The site on this target, a carbohydrate kinase PfkB domain-containing protein, poses a mixed chemical problem. An exposed strand edge offers backbone hydrogen bonds, while the adjoining helices intersperse hydrophobic side chains with charged ones.

Target sequence: MKNKFLYDFISVGSLSYDRNKYDDVINHSPVAGGAAAYSAKTSMDLGLRTGMVTSISDDYPLKKYLKQVDLIRKNKAKIPVFYNYFSGQTRVQKLFDFSTHITANNLPKNLSTKILFVAPLFDEISPDCYDWFNNEISCLVPSGWLREKRNNSSVFLKNNISKIHKGKWDIVVVSNDELISANISLSDLSKISKYLCVTKGNRGVEIFTNNESILVPAFEVKHKDLNGAGDVWATSFTIAISQGKNHIESAQFANACSAISIKYKGLEFRLIDREIHQLIDTI

Starting minibinder, 90 residues: VILRPVKRRIRDPRVAREAVRAFLEYIRELSGLSPDDVEIYISGNPGYRLYLTRRRRPAYELWARFRGYLYHLVYTERSGPRYAVKRRLR

Backbone model:
């Protein structure tokens, strides 16, 4: 078989730990996470040859969750810990222990990948990452370029679109809450994207293209952990698009993948083709 | 609300009424306005094919023009709304 690309999928972004507190109940142990980890796990589960450009610490459970993912960059760094305080439908987030910066340094030259997936956690990725690879399709989850931190370590969102590379991303994925919190217009994001996808939790996703928008309802599931749902969605959608599916079909696929992922804590989910199709068949 | 059957495939009038209600809700959500005197075209499709299932499902397709947009809903008898489209006419 001829493979034009060294990787099917490269995920760029920091790893992290999440400590979740629900209605003042403290989680006993931190949960391995990070947008790049959720995306790499999703890609690996869907059978793609997956690389990751990240910073790594010795204690991160790579062999448990990301065994088949190839770590392209080998530099060690202290990875961040997010403290997530949930009350009802709101989340207050605090960020400690963040000092990494992801640049082109020590990256192999002329790397090729079919899909480039960029998902910063907190401004750690250089914006020129758009140009680091030879890729066919690009996806951006821009949350980490929109985040800022107050003096008390609480995280909030700000309209920092000017930090984003001016090139046209094939897919941009944001949540509706992020748009509101950061006061970002759909027009500004549409200028840098072919598909602008706005996730709406249990209401599904709205996808903006040229002169239309499409609302695709979500699957109803009892969730256990909502962290990473947007990253799983963005990854699944981008993979489906890369395989020649249209955006409605790709959103249905991504809704199913995200619905499965949120039934499990952190990275403990497994995307199995039979289970994805079984959920879609309930339609 | 004025219903205009485009095709005669109304297998279950209760499901068709549910589809119309869902469609009006989507127009309201996507436009931010309550649709008044909207003309809804509705057609049955006994074997609508969804991407990932290989199966065909009985469905209704609904269309309406409202405030410069064309709205379209696919509503399956099995599971209700599948997707809704809002498209600018100009």
């Amino acid at each position: 078989m001829k493979n034009k690309f060294l990787y099917d999928f490269i995920s760029v972004g920091s790893l992290s730990y999440d400590r979740n507190k629900y209605d003042d109940v403290i989680n006993h142990s931190p949960v391995a996470g990070g947008a790049a980890a959720y995306s790499a796990k999703t890609s690996m589960d869907l059978g793609l040859r997956t690389g990751m450009v990240t910073s790594i610490s010795d204690d991160y459970p790579l062999k448990k969750y990301l065994k088949q993912v190839d770590l392209i960059r080998k530099n060690k760094a202290k990875i961040p810990v997010f403290y997530n305080y949930f009350s009802g439908q709101t989340r207050v987030q605090k960020l400690f222990d963040f000092s990494t910066h992801i640049t082109a340094n020590n990256l192999p030259k002329n790397l090729s990948t079919k899909i480039l997936f960029v998902a910063p956690l907190f401004d750690e990725i250089s914006p020129d990452c758009y140009d680091w690879f030879n890729n066919e399709i690009s996806c951006l989850v821009p949350s980490g370029w929109l985040r800022e931190k107050r003096n008390n370590s609480s995280v909030f969102l700000k309209n920092n679109i000017s930090k984003i590379h001016k090139g046209k991303w094939d897919i941009v994925v944001v949540s509706n809450d992020e748009l509101i919190s950061a006061n970002i217009s759909l027009s500004d994001l549409s200028k840098i994207s072919k598909y602008l996808c706005v996730t709406k939790g249990n209401r599904g996703v709205e996808i903006f293209t040229n002169n239309e928008s499409i609302l695709v309802p979500a699957f109803e599931v009892k969730h256990k952990d909502l962290n990473g749902a947007g990253d799983v969605w963005a990854t699944s959608f981008t993979i489906a698009i890369s395989q020649g599916k249209n955006h409605i079909e790709s959103a249905q696929f991504a809704n199913a993948c995200s619905a499965i992922s949120i039934k499990y804590k952190g990275l403990e989910f497994r995307l199995i083709d039979r289970e994805i199709h079984q959920l879609i068949d309930t339609i | 609300v004025i219903l205009r059957p485009v095709k005669r495939r109304i297998r279950d009038p209760r499901v068709a009424r549910e589809a119309v209600r869902a469609f009006l809700e989507y127009i309201r959500e996507l436009s931010g306005l309550s649709p008044d005197d909207v003309e809804i075209y509705i057609s049955g499709n006994p074997g609508y094919r969804l991407y990932l299932t290989r199966r065909r499902r009985p469905a209704y397709e609904l269309w309406a023009r409202f405030r410069g947009y064309l709205y379209h809903l696919v509503y399956t008898e099995r599971s209700g709304p599948r997707y809704a489209v809002k498209r600018r006419l100009r």

All structures and outcomes described here are model predictions rather than experimental findings. Each candidate is built on, and compared with, the reference, meaning the best design so far. Residues numbered above 90 are the target's, and the rest are the binder's.

## Candidate 1: Y26W, R82K

Binder helix residue Tyr26 rests on target Leu215, and strand residue Arg82 on Ile283. The edited design underperforms in silico. Trp26 reaches Pro217 as well as Leu215, and Lys82 retains Ile283, so the contacts do not explain the loss.

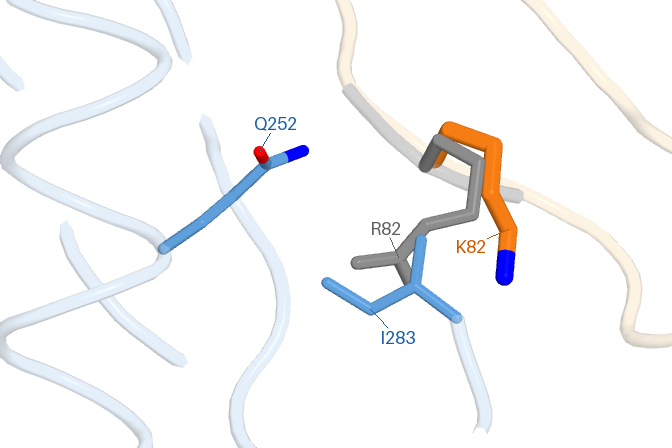
R82K near Gln252 and Ile283, with the old side chain gray, the new one orange and target residues blue. Each close-up shows one of several predicted models, with close polar atoms joined by dashes; the text follows the consensus of the predictions, so the two can differ.

## Candidate 2: T76S, R82A

Strand residue Thr76 has no stable target partner, while Arg82 lies against Ile283. Computed binding goes up, and this becomes the reference. Ser76 grazes Ile283, and Ala82 sits lightly among Val216, Pro217, Gln252 and Ile283. Smaller side chains may ease crowding, though neither edit is isolated.

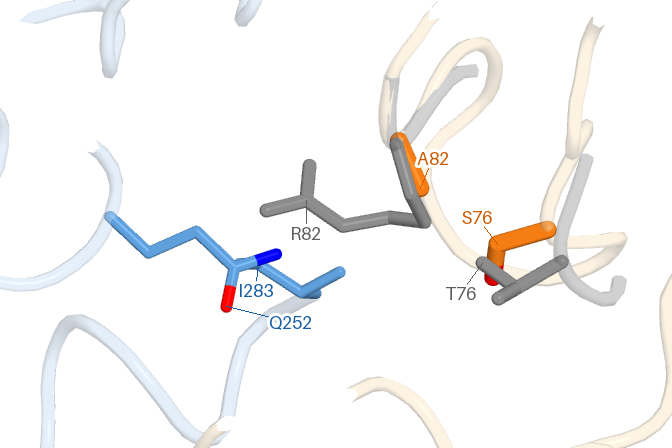
R82A and T76S beside target Gln252 and Ile283.

## Candidate 3: Y51E, R87E

Loop residue Tyr51 covers target Ile248 and Glu249, and strand residue Arg87 forms a salt bridge with Glu212. The edits are predicted to impair binding and are dropped. Glu51 now faces Glu249 and Glu87 faces Glu212, suggesting charge repulsion at either or both sites.

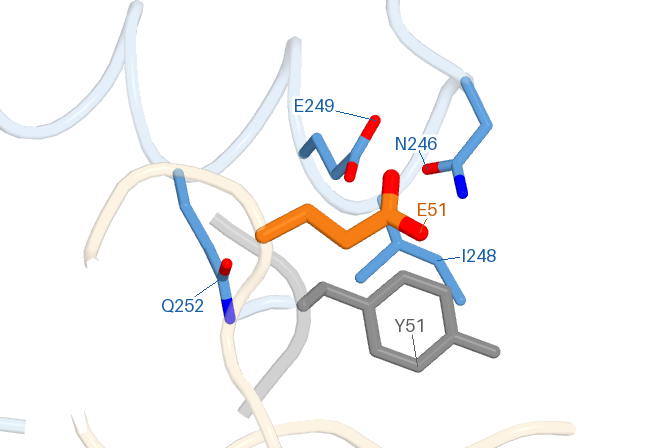
Y51E with target Asn246, Ile248, Glu249 and Gln252.

## Candidate 4: E29Q, L50I, Y51K

Helix residue Glu29 pairs with target Lys200 and Arg203. In the loop, Leu50 contacts Ile283, and Tyr51 contacts Ile248 and Glu249. The combination is predicted to be tolerated, and the reference stays. Ile50 keeps Ile283, whereas Gln29 only brushes Leu215 and Lys51 only brushes Glu249. The salt bridges and aromatic ring thus appear dispensable.

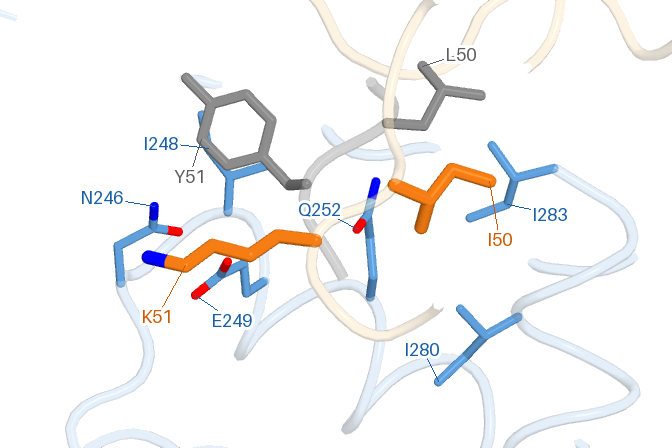
Y51K and L50I near target Ile248, Glu249 and Ile283.

## Candidate 5: P81I

Pro81, in the binder's interface strand, makes glancing contact with target Pro217. Isoleucine is predicted to be severely damaging and is not kept. The variant cannot be placed reliably, so its contacts are unknown. Proline's ring may hold a backbone shape the strand needs.

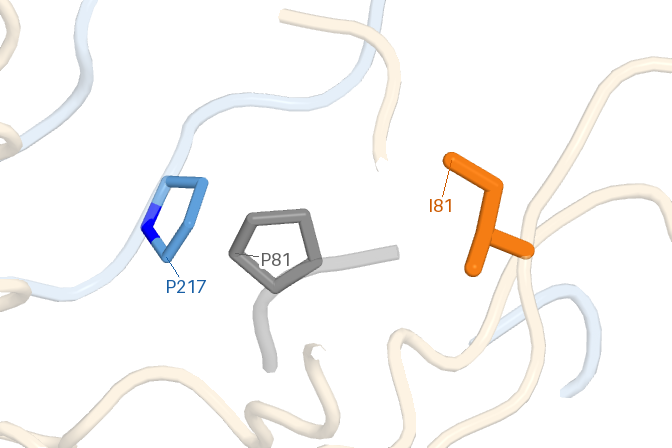
P81I overlaid on the reference pose, near target Pro217.

## Candidate 6: G80I

Neighboring Gly80 has no persistent target contact. With isoleucine, computed binding falls sharply, so glycine stays. Ile80 just reaches Thr282, and its branched side chain plausibly disfavors a conformation open to glycine.

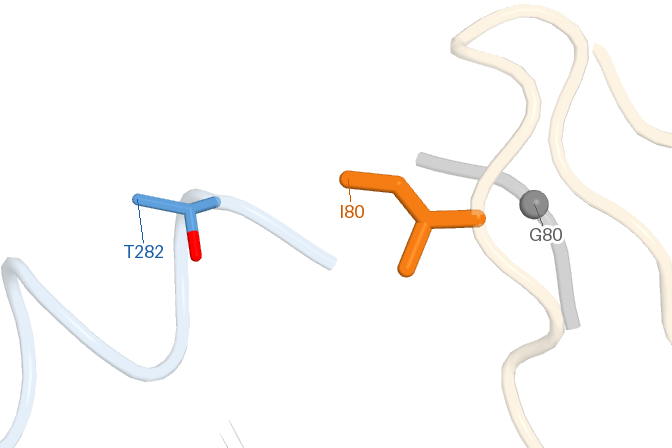
G80I beside target Thr282.

## Candidate 7: Y26R, R57E, R87K

Tyr26 contacts target Leu215, loop residue Arg57 hydrogen-bonds to the backbone of Asp281 and Ile283, and Arg87 pairs with Glu212. This candidate greatly underperforms in silico and is discarded. In its altered pose, Arg26 pairs with Glu206 and leans on Phe208 but approaches the positive Lys200, while Glu57 and Lys87 disengage. Glutamate cannot replace arginine as a hydrogen-bond donor, although any of the edits could contribute.

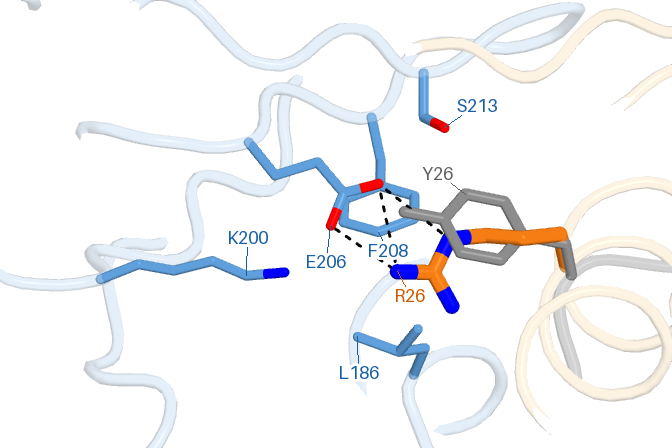
Y26R near target Lys200, Glu206 and Phe208, with the reference overlaid on the new pose.

## Candidate 8: L52K

Loop residue Leu52 nestles against target Lys245, Glu249, Phe253 and Ile280. Computed binding is essentially unchanged with lysine, and leucine stays. Lys52 only skims Glu249, but Tyr51 gains contact with Ile280, which may compensate.

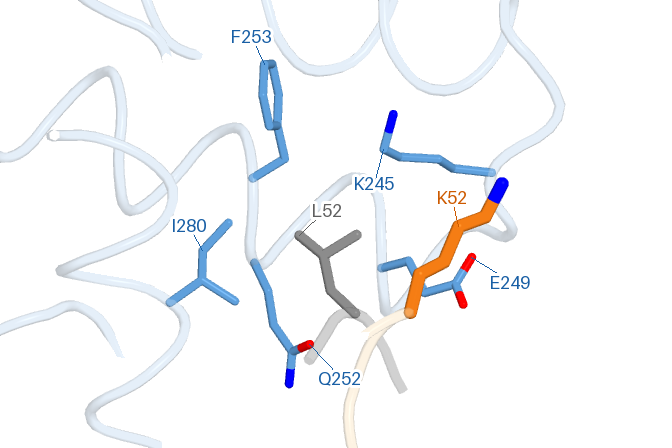
L52K among target Lys245, Glu249, Phe253 and Ile280.

## Candidate 9: L52N

Asparagine now replaces Leu52 in the same patch. The edit is expected neither to help nor to hurt, and is not adopted. Asn52 merely grazes target Lys245 and His277, suggesting that leucine's extensive packing is not essential.

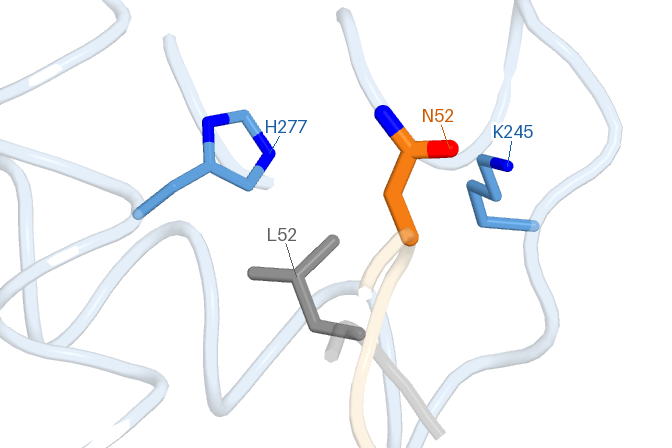
L52N near target Lys245 and His277, with the reference overlaid on the new pose.

## Candidate 10: L52M, R57Q, R78Y

Leu52 occupies that patch, Arg57 bonds to the backbone of target Asp281 and Ile283, and loop residue Arg78 brushes Asp281 through Ile283. Together the edits are expected to hurt, and the reference stands. Met52 loses Phe253, Gln57 bonds only to Ile283, and Tyr78 disengages, although binder Leu30 gains Leu215. Given the tolerance at position 52, the arginine replacements seem the likelier cause.

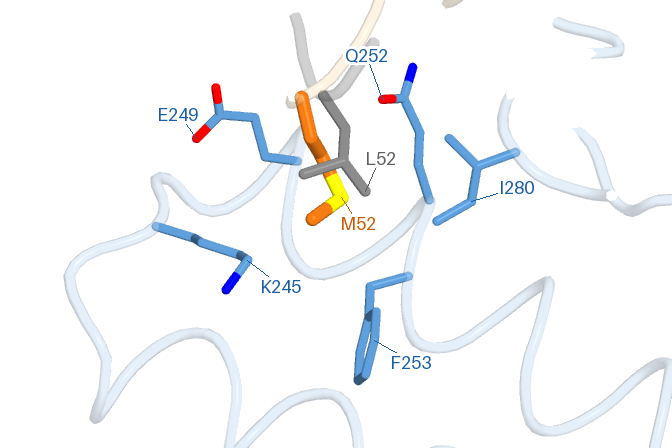
L52M among target Lys245, Glu249, Phe253 and Ile280.

## Candidate 11: A82G

Ala82 lightly contacts target Val216, Pro217, Gln252 and Ile283. Removing its methyl group is predicted to impair binding, so alanine remains. Gly82 keeps only a faint contact with Pro217, and probably both fills less space and loosens the strand.

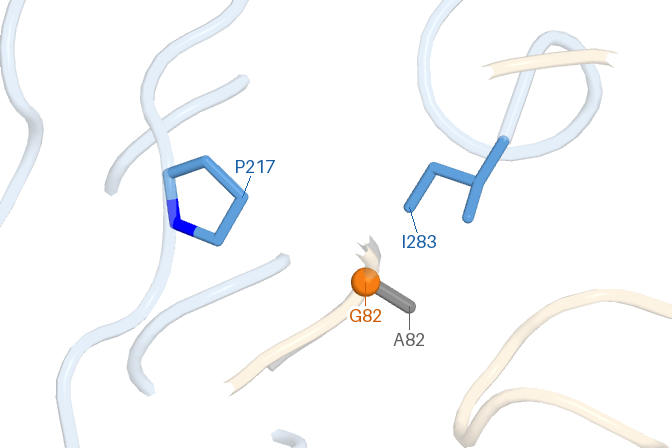
A82G near target Pro217 and Ile283.

## Candidate 12: E29K, Y83D, K86N

Glu29 pairs with target Lys200 and Arg203. Along the strand, Tyr83 lies on Ile248 and Lys86 bonds backbone to backbone with Ser213. Computed binding drops steeply, and the edits are rejected. No reliable pose emerges. A lysine near positive charges or an aspartate on a hydrophobic surface could be responsible.

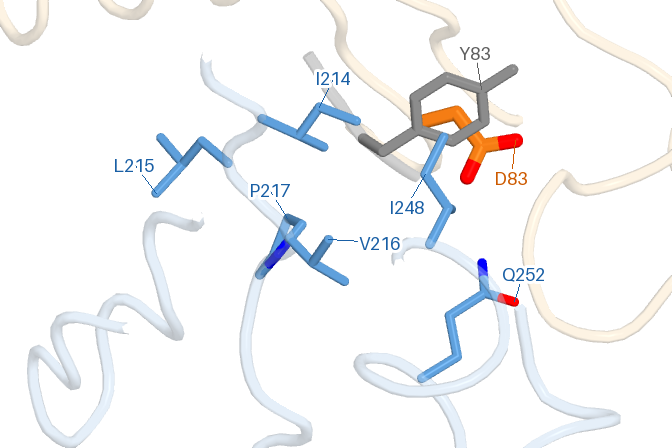
Y83D overlaid on the reference pose, near target Ile214, Val216 and Ile248.

## Candidate 13: Y51G

Tyr51 lies across target Ile248 and Glu249. Glycine is predicted to improve binding, giving a new reference. Gly51 itself only grazes Glu249 and Gln252, but its neighbors gain contacts: Leu50 and Arg54 make backbone hydrogen bonds with Gln252 and Asp281, respectively, and Thr53 meets Ile283. A small, flexible residue apparently lets the loop settle closer.

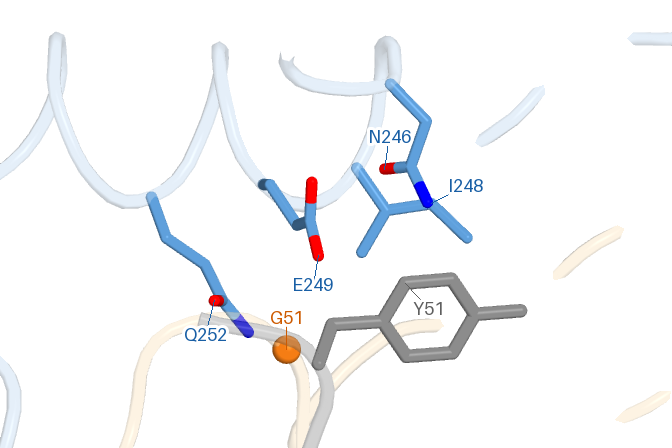
Y51G with target Asn246, Ile248, Glu249 and Gln252.

## Candidate 14: L50E, L52I, R54K

Leu50 rests on target Ile283 and Leu52 on the Phe253 patch, both with backbone hydrogen bonds to Gln252. Arg54 holds Asp281 through packing, a backbone hydrogen bond and a salt bridge. The edits are predicted to be damaging and are set aside. Glu50 and Lys54 disengage, Ile52 keeps only Glu249, and Thr53 loses Ile280 and Ile283. The loop seems to lose its fit as a unit, with no single edit clearly responsible.

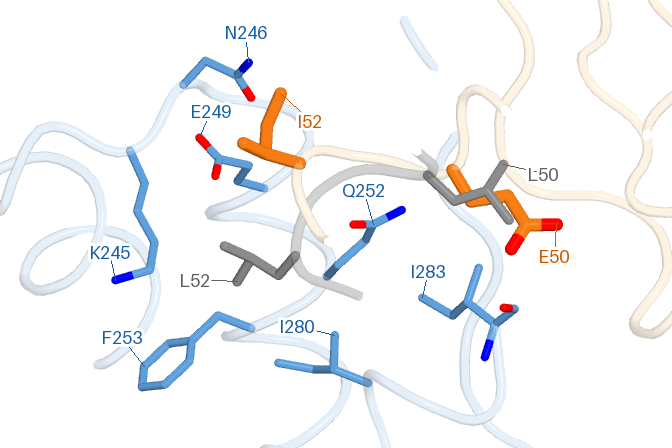
L52I and L50E near target Glu249, Gln252, Phe253 and Ile283.

## Candidate 15: E29D, R88P

Glu29 bridges to target Lys200 and Arg203, and strand residue Arg88 shares a backbone hydrogen bond with Asn211. Computed binding holds level, leaving the reference in place. The shorter Asp29 scarcely reaches Arg203, and Pro88, which lacks an amide hydrogen, rests against Asn211 instead. A new bond from binder Arg78 to the Asp281 backbone may offset these losses.

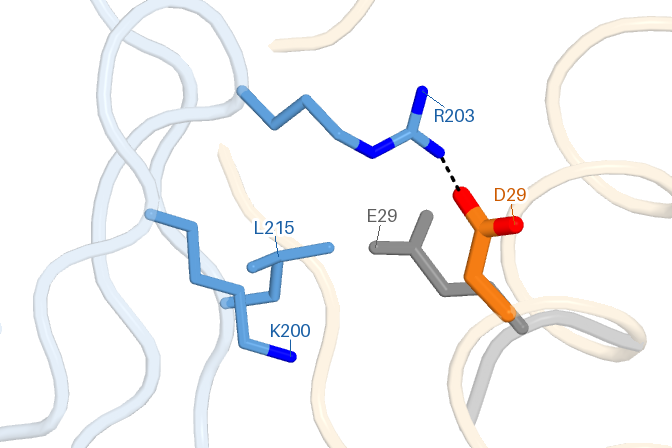
E29D near target Lys200, Arg203 and Leu215.

## Candidate 16: V6E, L30Q, R88P

Loop residue Val6 has no lasting target contact, helix residue Leu30 touches Leu215, and Arg88 bonds to the Asn211 backbone. This candidate outperforms the reference in silico and replaces it. Gln30 hydrogen-bonds to Glu206, Pro88 lies against Asn211, Glu6 remains unengaged, and Glu29 loses its salt bridges. The glutamine's bond is a plausible source of the gain, but is not tested alone.

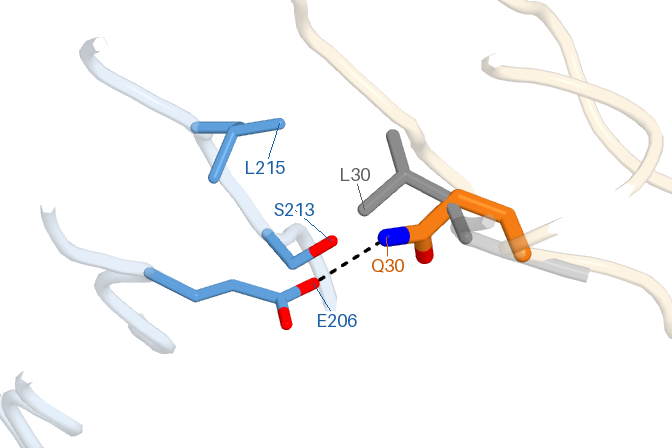
L30Q with target Glu206, Ser213 and Leu215.

## What the predictions favor

Candidate 16 is the overall best, carrying V6E, L30Q, Y51G, T76S, R82A and R88P. It far outperforms the starting design in silico, with a confidently predicted interface.

Final sequence: VILRPEKRRIRDPRVAREAVRAFLEYIREQSGLSPDDVEIYISGNPGYRLGLTRRRRPAYELWARFRGYLYHLVYSERSGPAYAVKRPLR

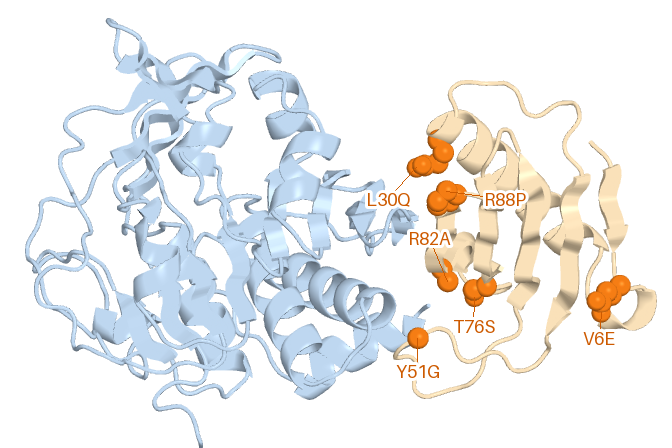
The final complex, with the target pale blue, the binder pale orange and side chains that differ from the start as orange spheres.

The predictions favor a binder strand paired along the target's edge, with the backbones of Ala84 and Lys86 bonded to Leu215 and Ser213. Hydrophobic side chains accompany it: Tyr83 on Ile248, Val85 on Ile214 and helical Tyr26 on Leu215. Gly80, Pro81 and a small alanine at 82 suit the start of this strand, and a hydrogen-bond donor at 30 appears to suit target Glu206.

Against the target's helices, the favored loop has glycine at 51, with Leu50, Leu52 and Thr53 supplying packing and Arg54 and Arg57 engaging the region around Asp281. Position 52 accepts polar replacements, and the Glu29 salt bridges appear optional.

The predictions argue against isoleucine at 80 or 81 and glycine at 82. On the less direct evidence of combined edits, they also discourage acidic residues at binder positions 50, 51, 57, 83 and 87, which face hydrophobic or already acidic parts of the target.